# Side-chain changes in a minibinder against a bacterial nucleotidyltransferase domain

The binder covered a mostly helical surface of a bacterial polymerase beta nucleotidyltransferase domain-containing protein, where aromatic and aliphatic side chains lie alongside polar and charged ones. All structures and statements about binding here come from computation, not experiment.

Target sequence: MILFDETCLKRVARKYGLDLVVLFGSHARGRALARSDVDIAVRRQPGRIEPDSLKLEIAGALERAFPEAAEVDVAFLNEASSLLLFQVANTGRPLYERRPLLFWQFQSYAARRYDDDYKYRLRRDAYLERRVKLWSRTTARSSGRN

Starting binder, 71 residues: MKLRELLERVERLIKKAREKGASDETIERLHLLREMVKDALDRVGDDPSAAPAFVNFLQKQANKLEREVEA

In silico complex, binder last:
Amino acid sequence: MILFDETCLKRVARKYGLDLVVLFGSHARGRALARSDVDIAVRRQPGRIEPDSLKLEIAGALERAFPEAAEVDVAFLNEASSLLLFQVANTGRPLYERRPLLFWQFQSYAARRYDDDYKYRLRRDAYLERRVKLWSRTTARSSGRN
Amino acid sequence: MKLRELLERVERLIKKAREKGASDETIERLHLLREMVKDALDRVGDDPSAAPAFVNFLQKQANKLEREVEA
Repeated sequence: MILFDETCLKRVARKYGLDLVVLFGSHARGRALARSDVDIAVRRQPGRIEPDSLKLEIAGALERAFPEAAEVDVAFLNEASSLLLFQVANTGRPLYERRPLLFWQFQSYAARRYDDDYKYRLRRDAYLERRVKLWSRTTARSSGRN
Repeated sequence: MKLRELLERVERLIKKAREKGASDETIERLHLLREMVKDALDRVGDDPSAAPAFVNFLQKQANKLEREVEA
């Protein structure tokens, strides 16, 4: 596990209302080289991640908790895509949870979000394919295929 | 694995965890997992293909907790 200052991290989380701080990416999987970039995902609850100056302030504060990292890249779960949420859920290790099981509940949510996005694409693809089948059915048969 | 089969598996794990004196944390997680599986059954029925990422998450958690119970 990457070295980090737990006391500093907890102080930052409390100051900025972060209920989750999650290490993800290569460091979470134990594949990172020494002094590589660190990927951190955070969730602010309650509250919004606005304005952009707040995001910079949170990122700067978090960097102090990782003295051996070359750079700390911060993703904000409040506005993350379903793909990023799923990546964090599947590869992440929670470094801070305001309450027990918050990361586990997040993983459940991310999986449901990922499935919902996939269902939307499947329904759209099926709709489009039905329209194409209606228009091109005679063309497929004229090619001599069953 | 079908969701009803997963639910039955989790219920057996809860019984085994109690018999083996598993930690309170492990037992709490097993109860929460059972409720997640029941919720999945209610929402999508027994068909795991209706929620593949969520069912895969549930199965992975069951495997992890089983290893904790057996340890």

The starting design met the target through its second and third helices and the loop between them, and served as the first best design so far. Each mutant was built on, and compared with, the best design so far. Below, residues numbered up to 71 belong to the binder, and higher numbers to the target.

(1) Q61E changed a glutamine in the third helix that packed against and hydrogen-bonded to the target's Trp104. Predicted affinity was essentially unchanged, and the mutant was set aside. Glu61 kept both interactions, suggesting that a similarly shaped hydrogen-bond acceptor served equally well.

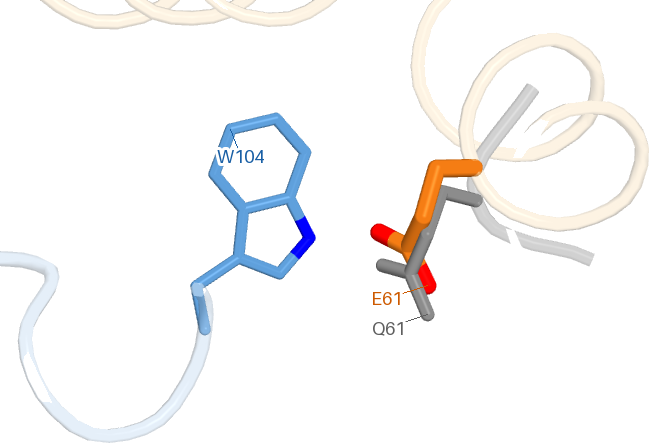
Q61E beside Trp104, with the old side chain in gray, the new one in orange and target residues in blue. These views use one predicted model apiece and draw its polar contacts as dashes; only those that persist from model to model count as bonds in the text.

(2) A53F/Q61R altered Gln61 together with loop residue Ala53, which rested on Phe86 and Ala111 and made a backbone hydrogen bond to Asp115. The mutant ranked lower and could not be placed reliably on the target. Phenylalanine may have crowded the alanine's site, or arginine may have suited Trp104 poorly.

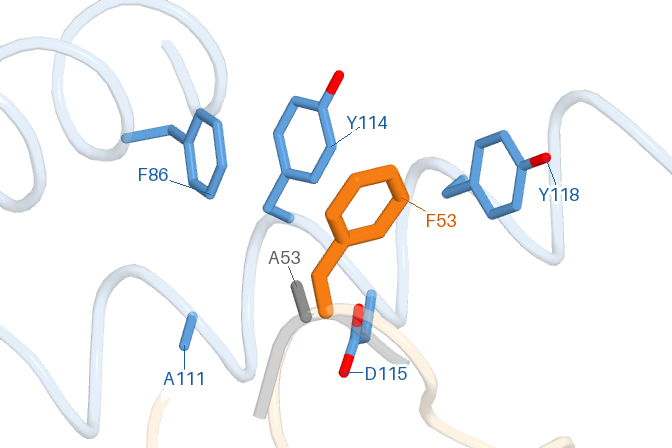
A53F with target residues Phe86, Ala111, Tyr114, Asp115 and Tyr118.

(3) L65A shortened a leucine in the third helix that only grazed Trp104. The ranking held level, and leucine was retained. Ala65 had no persistent target contact, so the original touch probably contributed little.

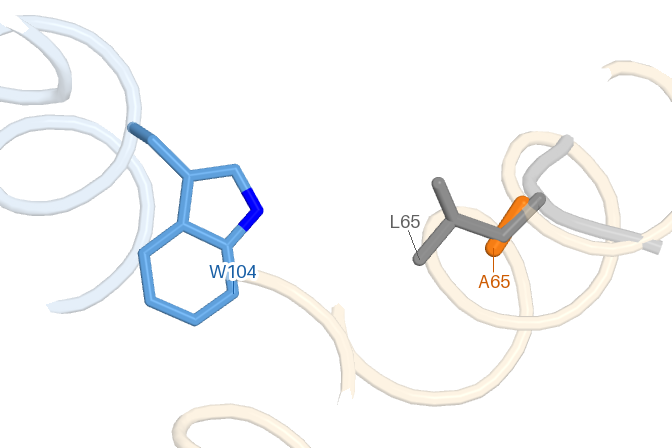
L65A with the target's Trp104.

(4) L33K/F54L replaced Leu33, at the fringe of Trp104, and loop residue Phe54, which lay against Ser108, Ala111 and Arg112 while its backbone hydrogen-bonded to Asp115. Predicted affinity fell. No dependable binding geometry emerged, and the loss could not be assigned to either change.

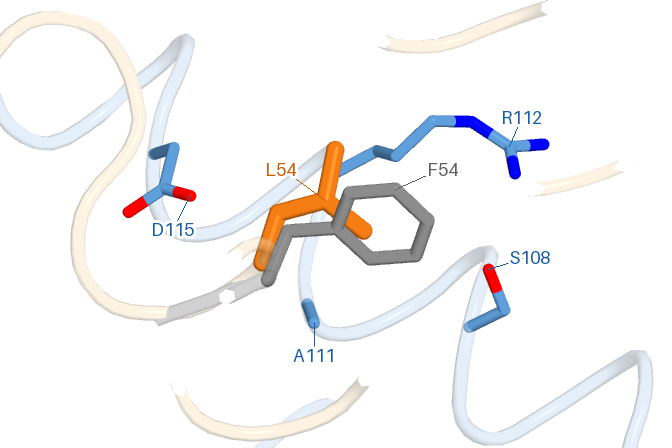
F54L with target residues Ser108, Ala111, Arg112 and Asp115.

(5) M36D exchanged a methionine in the second helix that packed against Trp104 and Ser108. Predicted affinity rose sharply, making this the best design so far. Asp36 hydrogen-bonded to Ser108, while Gln61 lost its hydrogen bond to Trp104. A short carboxylate probably suited the serine hydroxyl, and the nearby positive charge of Arg112, better than a nonpolar chain did.

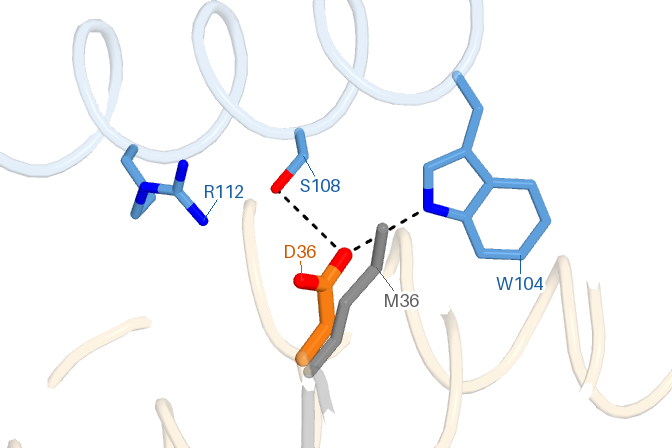
M36D with target residues Trp104, Ser108 and Arg112.

(6) L32F enlarged a leucine in the second helix that touched both Leu101 and Trp104. This mutant ranked lower. Phe32 reached only Leu101, and new contacts elsewhere, Glu28 against Leu101 and a salt bridge from Asp39 to Arg112, did not compensate. The rigid ring may have fitted less well beside the tryptophan.

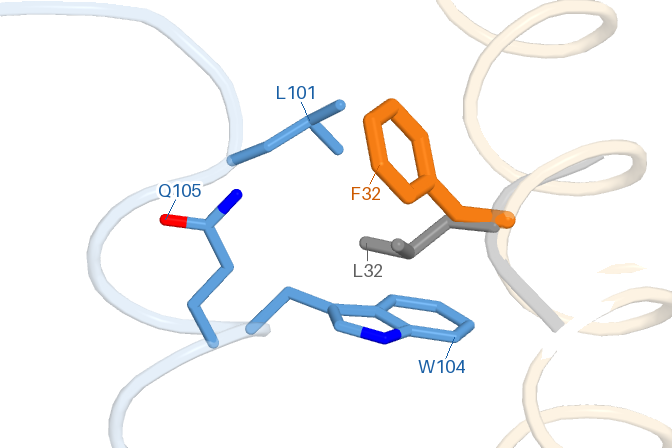
L32F with target residues Leu101, Trp104 and Gln105.

(7) E28I substituted a glutamate in the second helix that just brushed Leu101. A large decrease in predicted affinity followed, and the binder's placement became uncertain. So faint a contact does not explain the loss, though an exposed, beta-branched hydrophobic residue may have suited the helix poorly.

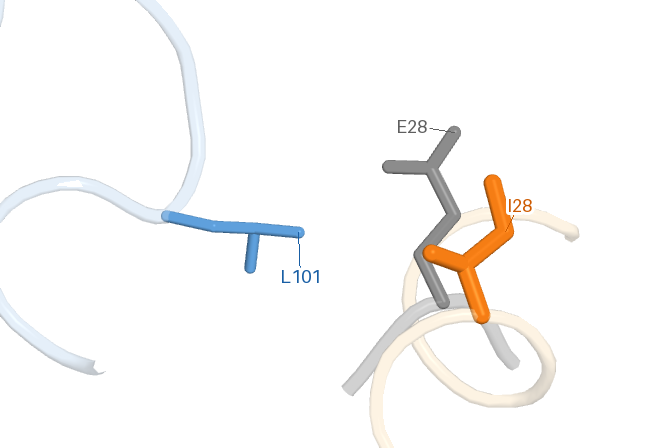
E28I with the target's Leu101.

(8) R43K changed an arginine in the second helix that sat near the like-charged Arg112. Predicted affinity stayed about the same, and arginine was kept. Lys43 made no lasting target contact, while the Glu28 packing and Asp39 salt bridge appeared again. Any relief from repulsion was apparently too small to matter.

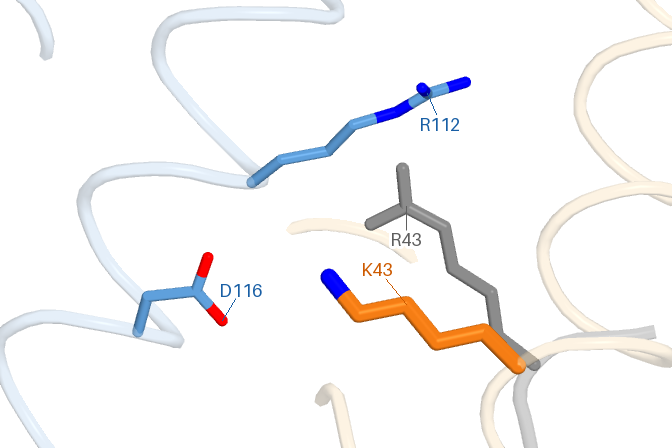
R43K with target residues Arg112 and Asp116.

(9) L33Q/F54I altered Leu33, now packed against Trp104, and Phe54, still on Ser108, Ala111 and Arg112 with its backbone bonded to Asp115. Predicted affinity decreased. Both new residues kept those contacts and Glu28 met Leu101, but the binder's Phe57 lost touch with Trp104. That loss may have mattered, although neither change was tested alone.

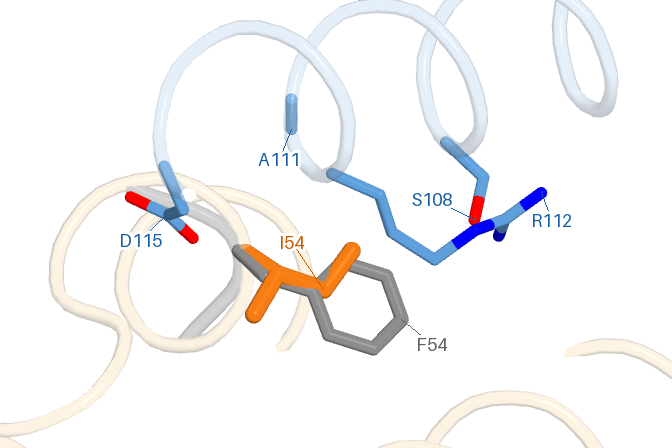
F54I with target residues Ser108, Ala111, Arg112 and Asp115.

(10) R18K/R29K exchanged Arg18, in the first helix and without steady target contact, and Arg29, which lay across Leu101 and Trp104. The mutant ranked higher and became the best design so far. Lys29 preserved that packing, Lys18 remained off the interface, and the Glu28 contact and Asp39 salt bridge formed. Because those additions had also appeared in mutants that did not improve, they did not readily explain the gain, and neither lysine could be credited alone.

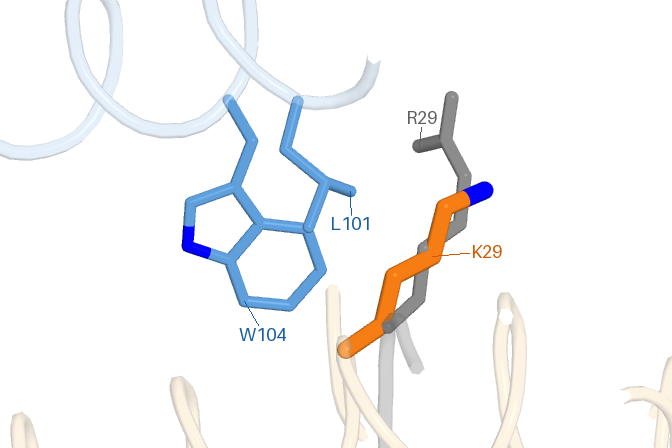
R29K with target residues Leu101 and Trp104.

(11) D36L/A53K replaced Asp36, which by now paired with Arg112 as well as Ser108, and Ala53, which touched Phe86 and Tyr114 and bonded to Asp115 through its backbone. Predicted affinity fell steeply, with no trustworthy model of the complex. Leucine could not supply the aspartate's polar interactions, and lysine may have been too long for the alanine's site. Either could have been responsible.

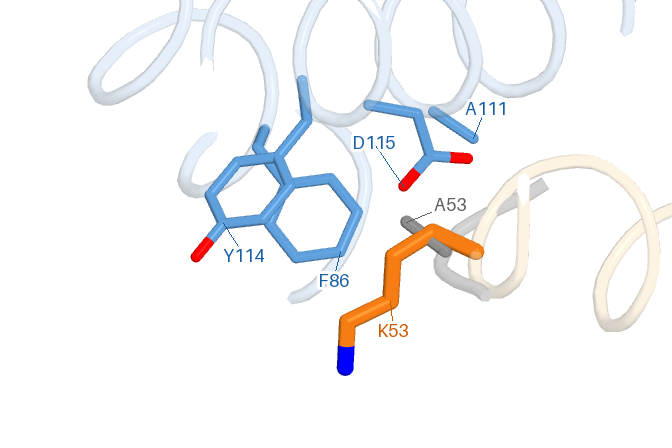
A53K with target residues Phe86, Ala111, Tyr114 and Asp115.

(12) A51H changed a loop alanine in marginal contact with Asp115. The result ranked lower. His51 packed against Asp115, but the binder's Arg43 lost a salt bridge it had been making with Asp116. The added bulk may have traded a useful charge pair for a less valuable contact.

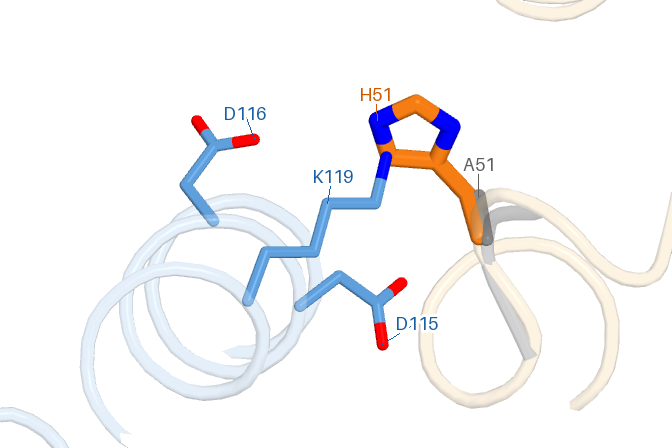
A51H with target residues Asp115, Asp116 and Lys119.

(13) D36Y substituted only the aspartate that engaged Ser108 and Arg112. Predicted affinity decreased greatly. Tyr36 packed against Trp104 and Ser108, as methionine had, and Gln61 regained its hydrogen bond to Trp104. However, the polar interactions at position 36 disappeared, along with the Asp39 salt bridge and the contacts of Lys29 with Trp104 and Leu32 with Leu101. The site appeared to favor a small acidic group over hydrophobic bulk.

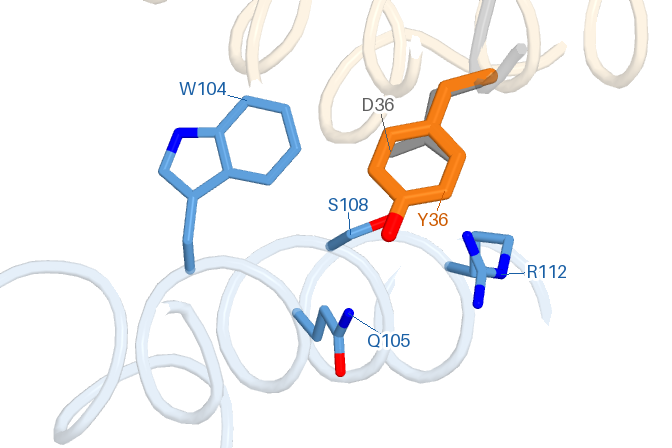
D36Y with target residues Trp104, Gln105, Ser108 and Arg112.

(14) K29L/F57L altered Lys29, lying on Leu101 and Trp104, and Phe57 in the third helix, lying on Trp104, Gln107 and Ser108. The mutant ranked far lower. Leu29 kept the lysine's partners, whereas Leu57 touched only Gln107 and Ala111, and the bridge from Arg43 to Asp116 was lost. Removal of the aromatic ring was a plausible cause, though it was not isolated.

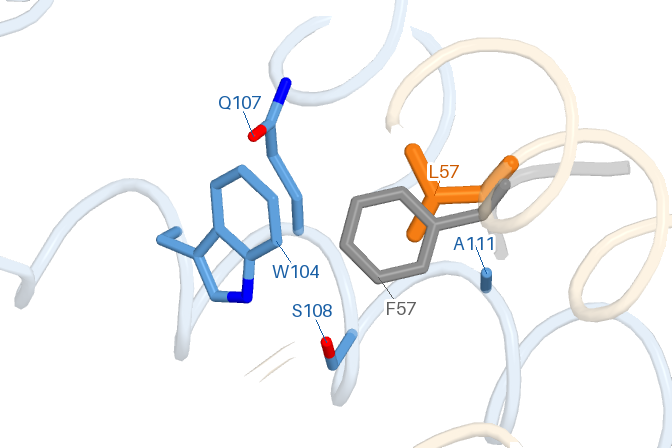
F57L with target residues Trp104, Gln107, Ser108 and Ala111.

(15) F54D/L65W replaced Phe54, set against Ser108, Ala111, Arg112 and Asp115, and Leu65, which now packed on Trp104. There was a large fall in predicted affinity, and the binding geometry was unresolved. An aspartate near Asp115 may have been repelled, or the added tryptophan may have crowded Trp104.

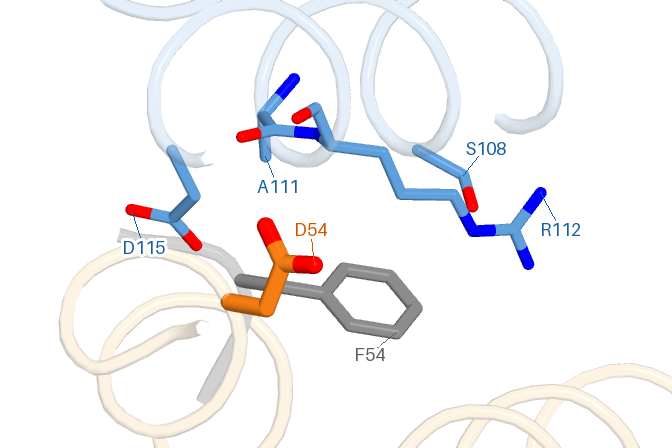
F54D with target residues Ser108, Ala111, Arg112 and Asp115, the mutant being superposed on the earlier design's pose.

(16) F54N changed the same phenylalanine alone, with its packing on Ser108, Ala111 and Arg112 and its backbone bond to Asp115. Predicted affinity increased, and the mutant became the best design so far. Asn54 hydrogen-bonded to the backbone of Ala111 and packed against Ala111 and Asp115. Lys29 gained a backbone hydrogen bond to Trp104, Leu32 moved from Leu101 toward Gln105 and Ser108, and Leu33 and Ala53 left Trp104 and Phe86, respectively. A small neutral amide probably let the binder reseat while offering a hydrogen-bond donor that the leucine, isoleucine and aspartate side chains lacked, although each of those had come with a second change.

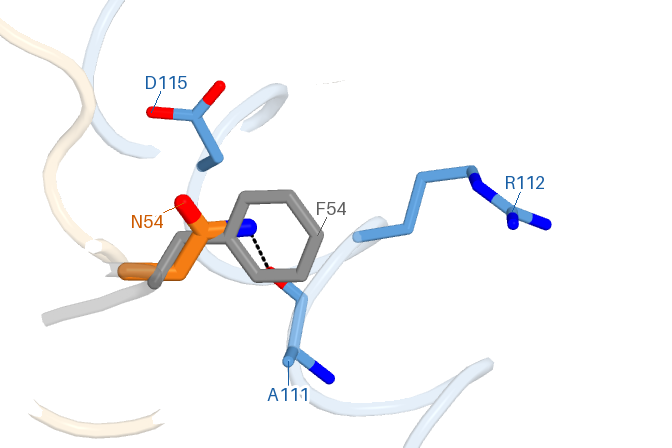
F54N with target residues Ala111, Arg112 and Asp115, the previous binder being superposed on the mutant's pose.

(17) V44K exchanged a valine in the second helix that scarcely reached Lys119. This mutant ranked much lower. Lys44 formed a salt bridge with Asp116 but sat near the like-charged Lys119, and the binder shifted. Leu33 and Ala53 regained their earlier contacts and Asp36 hydrogen-bonded to Trp104, while the newly acquired Lys29 and Leu32 contacts vanished. Repulsion and the altered seating probably outweighed the new charge pair.

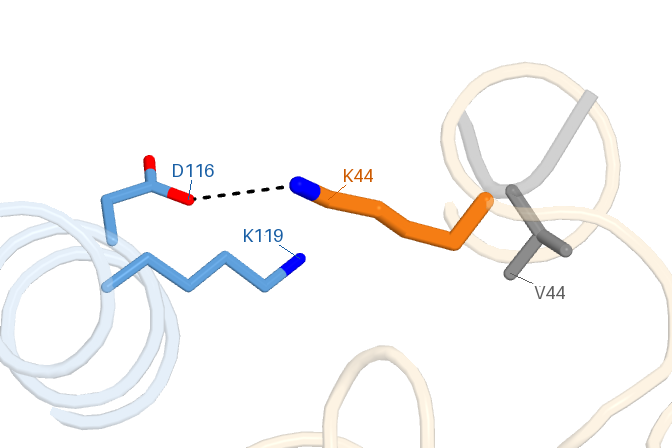
V44K with target residues Asp116 and Lys119, the previous binder being superposed on the mutant's pose.

The best design overall carried R18K/R29K/M36D/F54N. It ranked far higher than the starting design, and its interface was predicted with confidence.

Final binder: MKLRELLERVERLIKKAKEKGASDETIEKLHLLREDVKDALDRVGDDPSAAPANVNFLQKQANKLEREVEA

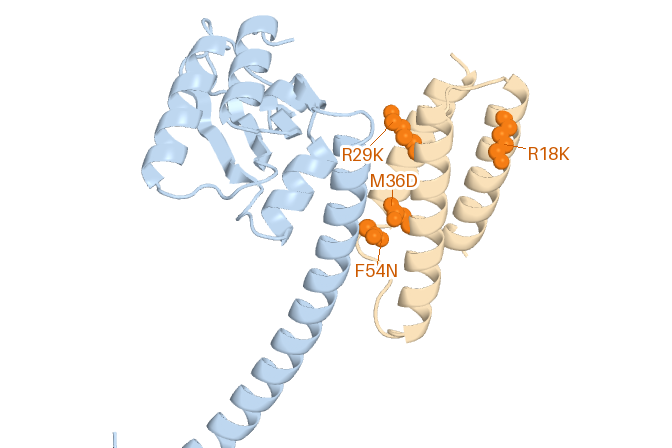
The final complex, with the target in pale blue, the binder in pale orange and side chains differing from the start as orange spheres.

The predictions favored nonpolar packing around the target's Leu101 and Trp104, supplied by Leu32 and the aliphatic stem of Lys29, with Glu28, Gln61 and Leu65 alongside. They favored a short acid at position 36 facing Ser108, and a small neutral amide at 54 facing the Ala111 backbone. Each replaced a larger hydrophobic residue and was supported by a single change. In the final model, Asp39 paired with Arg112, Arg43 paired with Asp115 and Asp116, and Lys60 hydrogen-bonded to Asn90. Phe57 covered Phe86, Ala89, Asn90, Gln107 and Ala111, while Ala53 sat against Tyr114 and Tyr118. An aromatic ring at 57 and a small residue at 53 appeared preferable, though that evidence came only from double mutants.

The predictions disfavored aromatic bulk at 32 and 36, histidine at 51, isoleucine in place of Glu28, and lysine at 44 beside the target's Lys119. An added contact was often not enough to raise predicted affinity when it came at the expense of existing ones.